The target is a DUF6809 family protein from Oscillibacter, and the sequence used may represent a single domain of it. Its binding site is almost entirely helical, with exposed hydrophobic side chains set among acidic and basic ones.

Target sequence: MKVAAFMEGFLHALYEYAQDRCVMPYLETWEYRRATCDLEADWTAFRSTLTAEQEQSLKALLDRERKVAYLEDQAIFSCGLSMGIGLGRL

The binder is an antibody Fv that starts as: VH: QVQLVQSGAEVKKPGASVKVSCKASGYDFDTLDMHWVRQAPGQGLEWMGYIIARKGYASYHQNFKDRVTMTRDTSISTAYMELSRLRSDDTAVYYCARYLDPFTYDAGLVIWGQGTTVTVSS VL: DIVMSQSPSSLSASVGDRVTITCKSSQSLYVSEAGKNVLAWYQQKPGKSPKLLIYWASSRESGVPDRFSGSGSGTDFTLTISSLQPEDFATYYCQQLYSGRTFGQGTKLEIK

Structure prediction before any mutation:
């Protein structure tokens, strides 16, 4: 077990807190807004060309992509936290 | 057309929590912000915060940061606002609202839900 | 927090009158990166959700009659209704969108 499983649970809880409370100040930039505007425009244009069946398939693919992205975000957070703790001890 | 449909009225006791839902239909792009605004009876509008639907990142007004949690479920295009440790002065109509499109996020809230009345009484 | 102060808190007017409502912010609302003042005006009637009238201090939202106009910059902003109509009796709010997105306290416009 047991220490490793506990630490994983604690890191996950800390990630959820950071996601909920800490991330948005880093994303409130004009660069991020422009990138999301461009993305939405491209998605709108693309989705208008799809059949209902193609839209359903796309939704399933995007759900899988979001799951992978969530795991990657957690990994980056854990890495950044570990690096930050290490730097603080030097 | 984009519509925001909120959950029904709630009656709560002090100390309880309430979770209001806001379902989007029409233009359902999970990358746009969802804002929450409340209005106590006979009072003005009070902005509570917002969430980015795609990622679930949230930003809360100082007055609510310790009691509010904003979440979403992108699979059903629904945003949630949960307010805990309710007090009688939390009695208000709670609105979800959003910008028309990403290019006007700094322009104002165009699309509003119908409002959810939350009554907190002992 | 940026404090938004509206004036007056209420006023009475007749159909056809010119009405001016002011909004003052505790700091400048000019965003140099965007070249605009991020200030909005809303109309709200009893039992209804707010309706956006003016954005970026002076731009009229689609479908809003041209008797509504916004002006001002920096910290001082004005909403003007040039010739009041029966449907304009409502409460009006300004909102800053610079930081924290706070609303003014509102101005109730009543029929005289």

Residues are numbered sequentially along each chain. All structures and effects described here come from structure prediction, and binding has not been measured. Each variant is made from, and compared with, the best design so far, called the template.

In the starting complex, CDR-H2 lies over target Met24, the adjoining VH framework meets target Asp20 and Arg21, and CDR-L1 covers target Trp30. VH Asp30, Asp33 and Lys55 form salt bridges with target Arg66, Arg33 and Asp73, respectively.

## Variant 1: VH Y105K

VH Y105K replaces a CDR-H3 tyrosine that rests against target Trp30 and Arg33. Predicted binding is improved, and the variant becomes the template. The lysine forms a salt bridge with target Glu40, hydrogen-bonds to Thr36 and contacts Cys37. This charge pairing appears to outweigh the loss of the ring's packing, the VH Asp33 salt bridge and a contact between VH Leu32 and target Glu40.

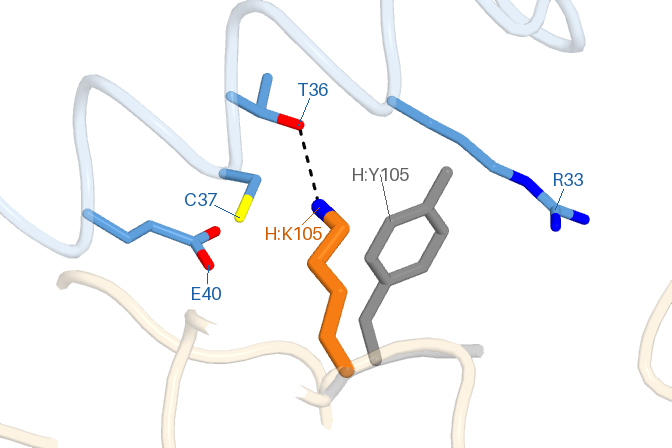
VH Y105K, with the old side chain (gray) overlaid on the pose of the new one (orange), and target Arg33, Thr36, Cys37 and Glu40 in blue. Each close-up shows one of several predicted models, with close polar atoms joined by dashes; the text follows the consensus of the predictions, so the two can differ.

## Variant 2: VH Y57K

In CDR-H2, VH Y57K removes a ring that lies across target Gln19, Val23, Met24 and Leu27. The mutation is predicted to impair binding and is discarded. No reliable pose emerges, but a charged side chain plausibly suits this largely nonpolar patch poorly.

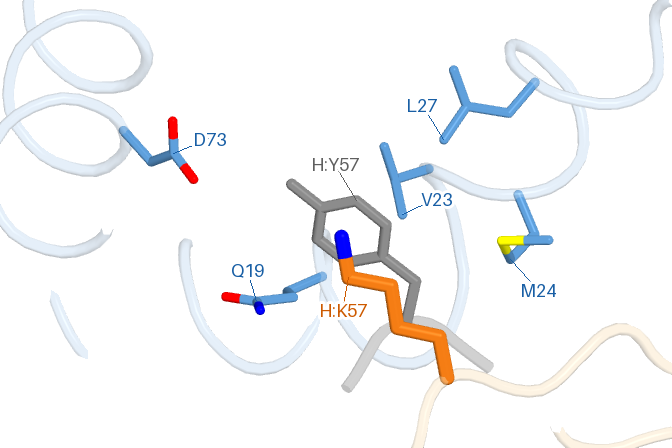
VH Y57K beside target Gln19, Val23, Met24, Leu27 and Asp73.

## Variant 3: VH D106P

VH D106P alters a CDR-H3 aspartate that only grazes target Trp30. Predicted binding is sharply reduced, so the template stands. The variant cannot be placed with confidence, and so slight a contact hardly explains the loss. Proline restricts the backbone and may distort the loop.

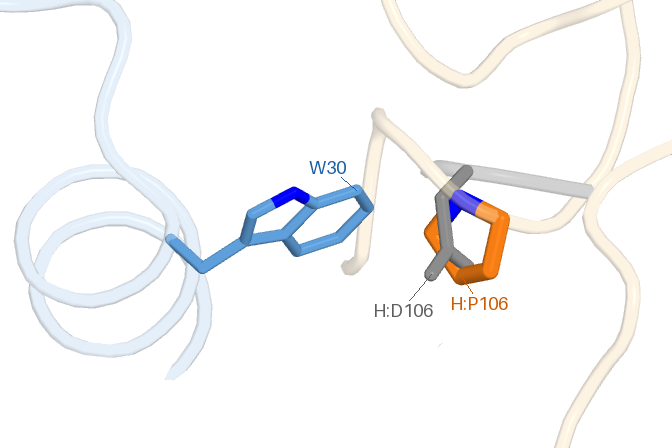
VH D106P laid onto the template's pose, near target Trp30.

## Variant 4: VH Y27L

VH Y27L changes a CDR-H1 residue with no consistent target contact. Predicted binding is essentially unchanged, and tyrosine stays. Leucine likewise fails to engage the target, which probably explains the neutral result.

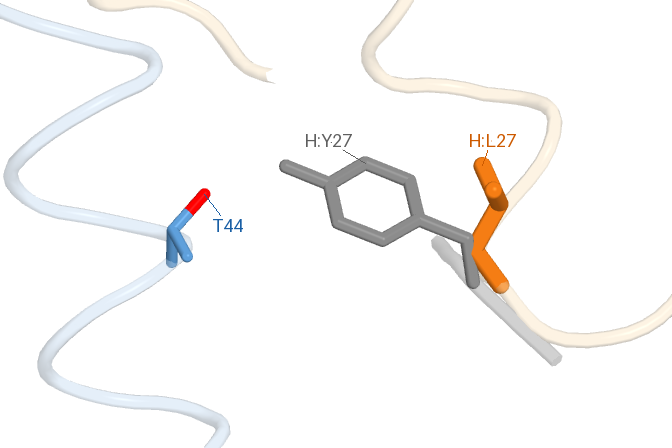
VH Y27L with target Thr44.

## Variant 5: VH D28N, A58T and K105R

Three VH mutations come together. D28N removes a CDR-H1 salt bridge to target Arg47, A58T enlarges a CDR-H2 residue that skims target Gln19, Asp20 and Met24, and K105R replaces the lysine paired with target Glu40. The combination is predicted to impair binding and is not kept. Its pose is uncertain, and the loss cannot be assigned to any one mutation.

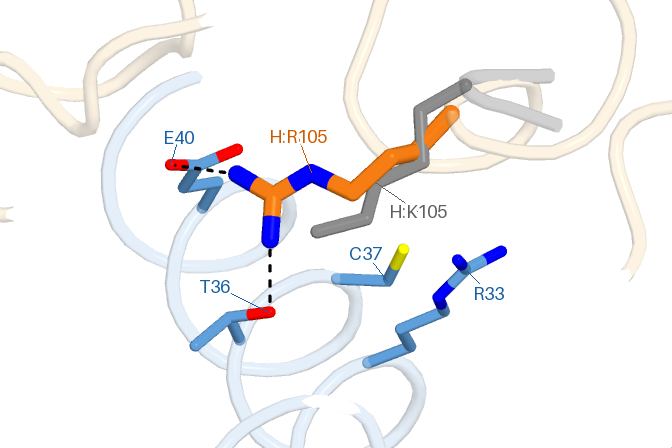
VH K105R with target Arg33, Thr36, Cys37 and Glu40.

## Variant 6: VH L32Y

VH L32Y enlarges a CDR-H1 leucine that now only brushes target Glu40. With predicted binding about the same, the template is retained. The tyrosine makes only a marginal contact with target Thr44. Hydrogen bonds from VH Arg54 to target Tyr32 and from VH Tyr60 to target Asp20 disappear at no evident net cost.

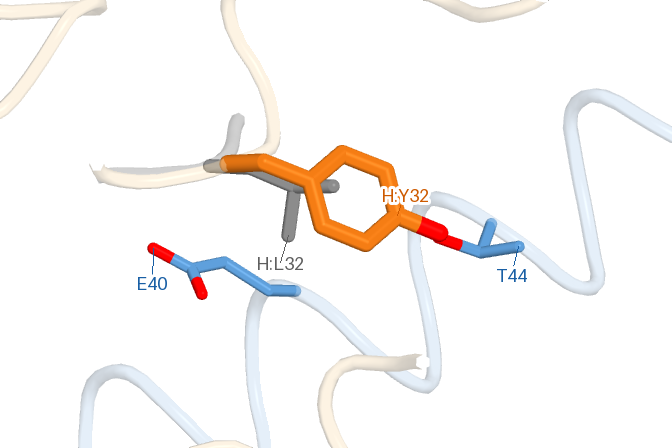
VH L32Y near target Glu40 and Thr44.

## Variant 7: VH T31Y and A58L, VL E33R

VH T31Y replaces a CDR-H1 threonine lying against target Trp43, and VH A58L adds bulk beside target Gln19, Asp20 and Met24. VL E33R reverses a CDR-L1 charge at the edge of target Trp30. Predicted binding is greatly reduced, and all three are dropped. Crowding by the larger side chains is possible, but there is no dependable pose and their effects cannot be separated.

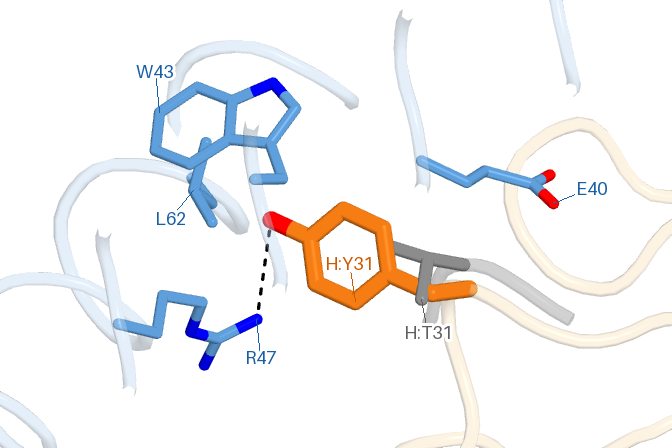
VH T31Y among target Glu40, Trp43, Arg47 and Leu62.

## Variant 8: VH S59W

VH S59W replaces a CDR-H2 serine that contacts target Met24 and hydrogen-bonds to Glu28. The mutation leaves predicted binding roughly unchanged and is not adopted. Tryptophan lies against both residues, and VL Arg101 gains a salt bridge to target Glu28. These gains may be offset by losing the hydrogen bonds of the serine and of VH Arg54.

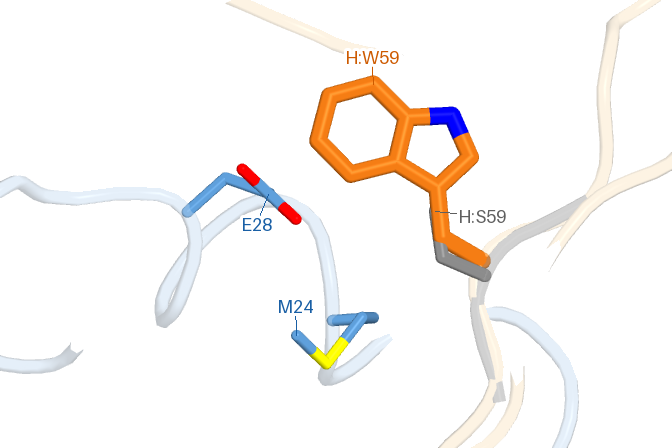
VH S59W with target Met24 and Glu28.

## Variant 9: VH K105D

VH K105D reverses the charge of the lysine that engages target Thr36, Cys37 and Glu40. Predicted binding is reduced, and lysine remains. Although the new contacts are unresolved, aspartate cannot preserve the salt bridge and is probably repelled by this acidic stretch of the target.

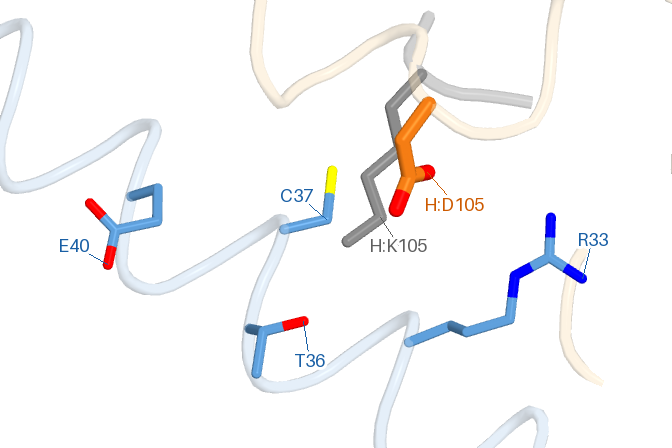
VH K105D with target Arg33, Thr36, Cys37 and Glu40.

## Variant 10: VH D28N, K105R and L109R

VH D28N and K105R again alter the partners of target Arg47 and Glu40, now alongside VH L109R, at a CDR-H3 position without stable target contact. Together they are predicted to improve binding, giving a new template.

VH Asn28 hydrogen-bonds to target Arg47 and lies against Trp43. VH Arg105 forms salt bridges with target Asp38 and Asp42 in place of Glu40, while VH Arg109 makes no lasting contact. Elsewhere, VH Thr31, Thr74 and Asp101 gain contacts with target Leu39, Arg66 and Arg33, respectively. Target Glu40 loses contacts with VH Tyr99 and Pro102 but escapes the like charge of VH Asp33.

The gain may reflect this wider rearrangement. The contrast with variant 5 could arise from adding L109R, omitting A58T, or both.

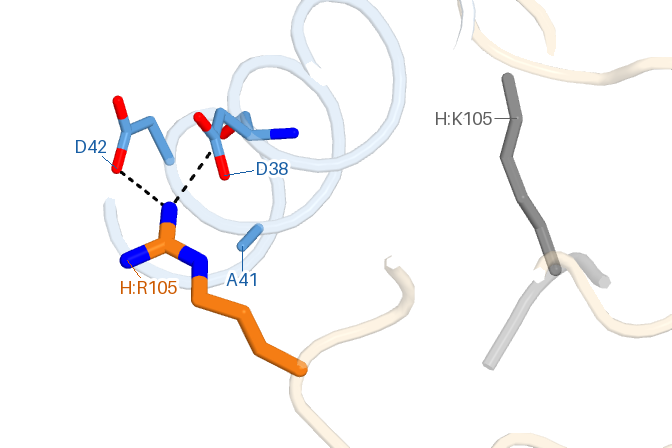
VH K105R, with the old binder laid onto the new pose, beside target Asp38, Ala41 and Asp42.

## Variant 11: VL R101W

In CDR-L3, VL R101W removes a positive charge close to target Arg33. It is predicted to impair binding severely and is rejected. Tryptophan finds no steady contact, VH Lys55 and Lys65 lose backbone hydrogen bonds to the target, and VH Arg105 loses its bridge to target Asp38. These scattered losses suggest a shift in how the Fv sits, outweighing any relief of repulsion.

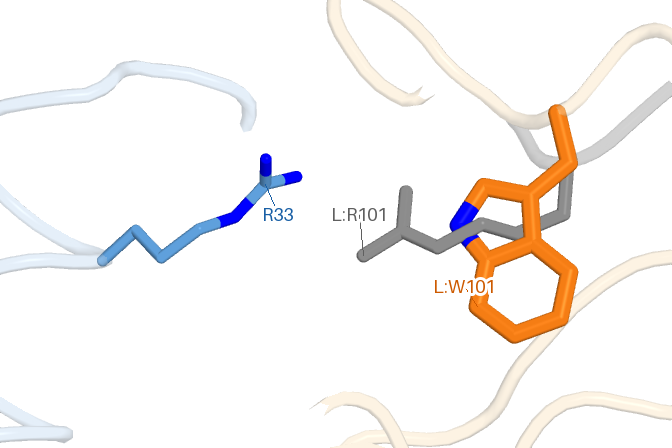
VL R101W with target Arg33.

## Variant 12: VH K55E

VH K55E reverses a CDR-H2 charge paired with target Asp73, at a residue that also makes a backbone hydrogen bond to target Gln19. Predicted binding is strongly reduced, and the template is kept. Glutamate holds neither contact, and VH Asp30, Thr31 and Ile52 lose interactions with target Arg66, Leu39 and Tyr32. Repulsion from target Asp73 probably unsettles the surrounding interface.

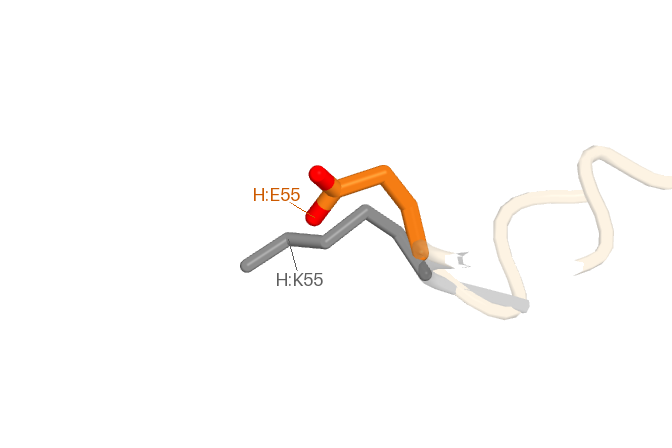
VH K55E, with the old binder laid onto the new pose and no target residue close enough to draw.

## Variant 13: VH T104D

VH T104D introduces an acid at a CDR-H3 position in faint contact with target Cys37. Predicted binding is improved, and the mutation is carried forward. The aspartate sits near target Glu40, a normally unfavorable meeting of like charges, so the contacts do not explain the gain.

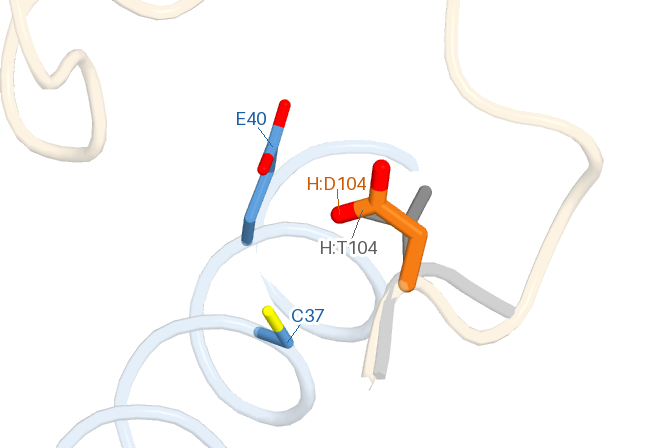
VH T104D with target Cys37 and Glu40.

## Variant 14: VH R105Y

VH R105Y restores the original tyrosine where arginine bridges target Asp38 and Asp42 and contacts Ala41. The reversion is predicted to impair binding, so arginine stays. Tyrosine has no stable target partner, although VH Thr31 gains a hydrogen bond to target Glu40. Loss of the salt bridges is the likely cause, in keeping with variants 1 and 9.

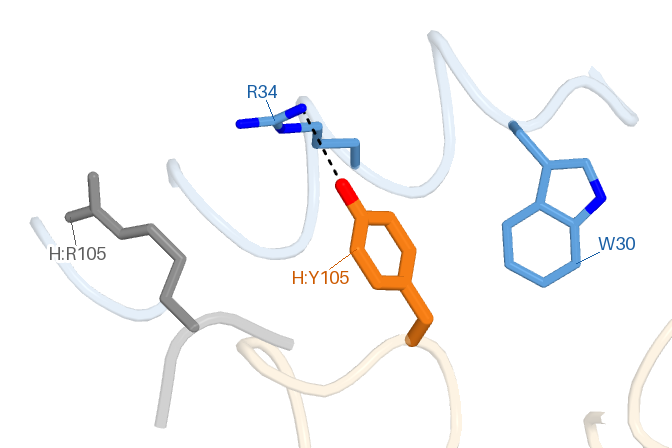
VH R105Y, with the old binder laid onto the new pose, alongside target Trp30 and Arg34.

## Variant 15: VL R101S

VL R101S shortens an arginine that has no persistent target contact in this template. Predicted binding is reduced, and the variant is set aside. Serine makes no steady contact either, while VH Tyr50 gains a hydrogen bond to target Glu28. Contacts do not account for the loss, but the cost of both a large and a small replacement suggests an indirect role for arginine.

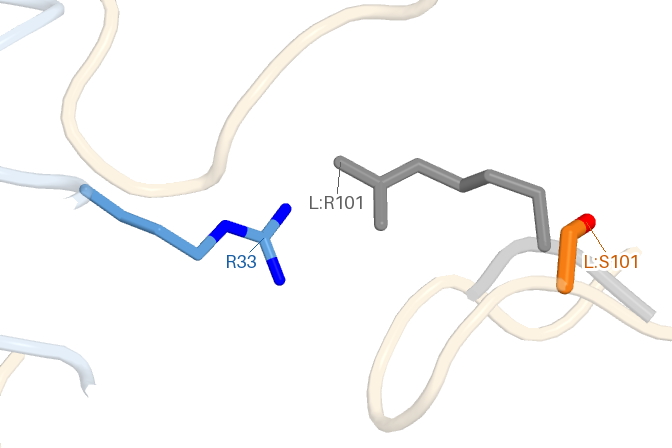
VL R101S with target Arg33.

## Variant 16: VH Y57A

VH Y57A removes the ring covering target Gln19, Val23, Met24 and Leu27. Predicted binding is effectively unchanged, and the template stands. Alanine retains only the Met24 contact, and a new hydrogen bond from VH Tyr50 to target Glu28 may compensate. Although the templates differ, this suggests that Y57K suffers more from introducing lysine than from losing the ring.

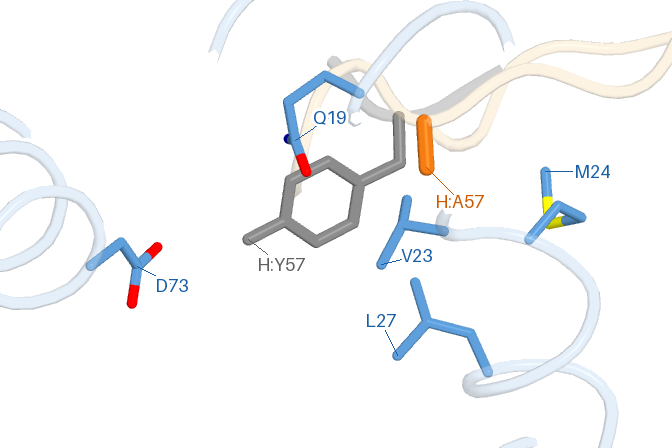
VH Y57A beside target Gln19, Val23, Met24, Leu27 and Asp73.

## The resulting design

The best design is variant 13, which differs from the start by VH D28N, T104D, Y105R and L109R. Its predicted binding is greatly improved over the start, and its interface is modelled with moderate confidence.

Final sequence: VH: QVQLVQSGAEVKKPGASVKVSCKASGYNFDTLDMHWVRQAPGQGLEWMGYIIARKGYASYHQNFKDRVTMTRDTSISTAYMELSRLRSDDTAVYYCARYLDPFDRDAGRVIWGQGTTVTVSS VL: DIVMSQSPSSLSASVGDRVTITCKSSQSLYVSEAGKNVLAWYQQKPGKSPKLLIYWASSRESGVPDRFSGSGSGTDFTLTISSLQPEDFATYYCQQLYSGRTFGQGTKLEIK

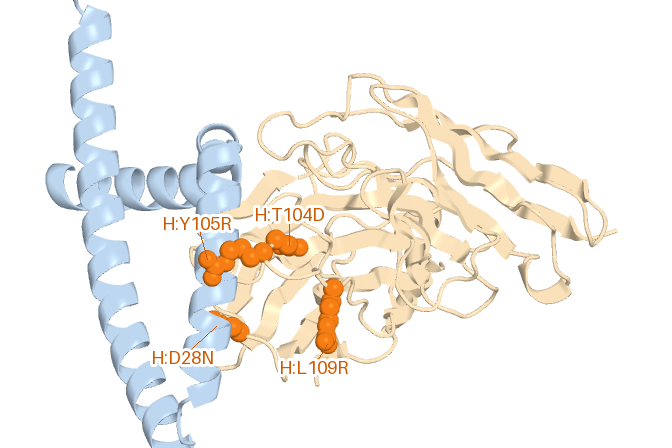
The final complex, with the target in pale blue, the binder in pale orange and side chains that differ from the start as orange spheres.

The predictions favor positive side chains facing two acidic parts of the target: lysine at VH 55 for Asp73, and lysine or arginine at VH 105 for the Asp38, Glu40 and Asp42 cluster. In the best model, VH Asn28 and Asp30 meet the basic patch of target Arg47 and Arg66. Nonpolar contact comes from VH Tyr50, Ile52 and Tyr57 around target Met24, VH Thr31 against target Trp43, and VH Phe103 with VL Val31 and Tyr98 around target Trp30. VH 57 tolerates alanine, and larger aromatics at VH 32 or 59 bring no predicted gain.

Aspartate at VH 104 and arginine at VL 101 are favored for reasons the contacts leave unclear, while VH Asn28 and Arg109 are supported only in combination. The predictions argue against acids at VH 55 or 105, tyrosine at VH 105, lysine at VH 57 and proline at VH 106. More tentatively, because these mutations are never isolated, they discourage added bulk at VH 31 or 58 and arginine at VL 33.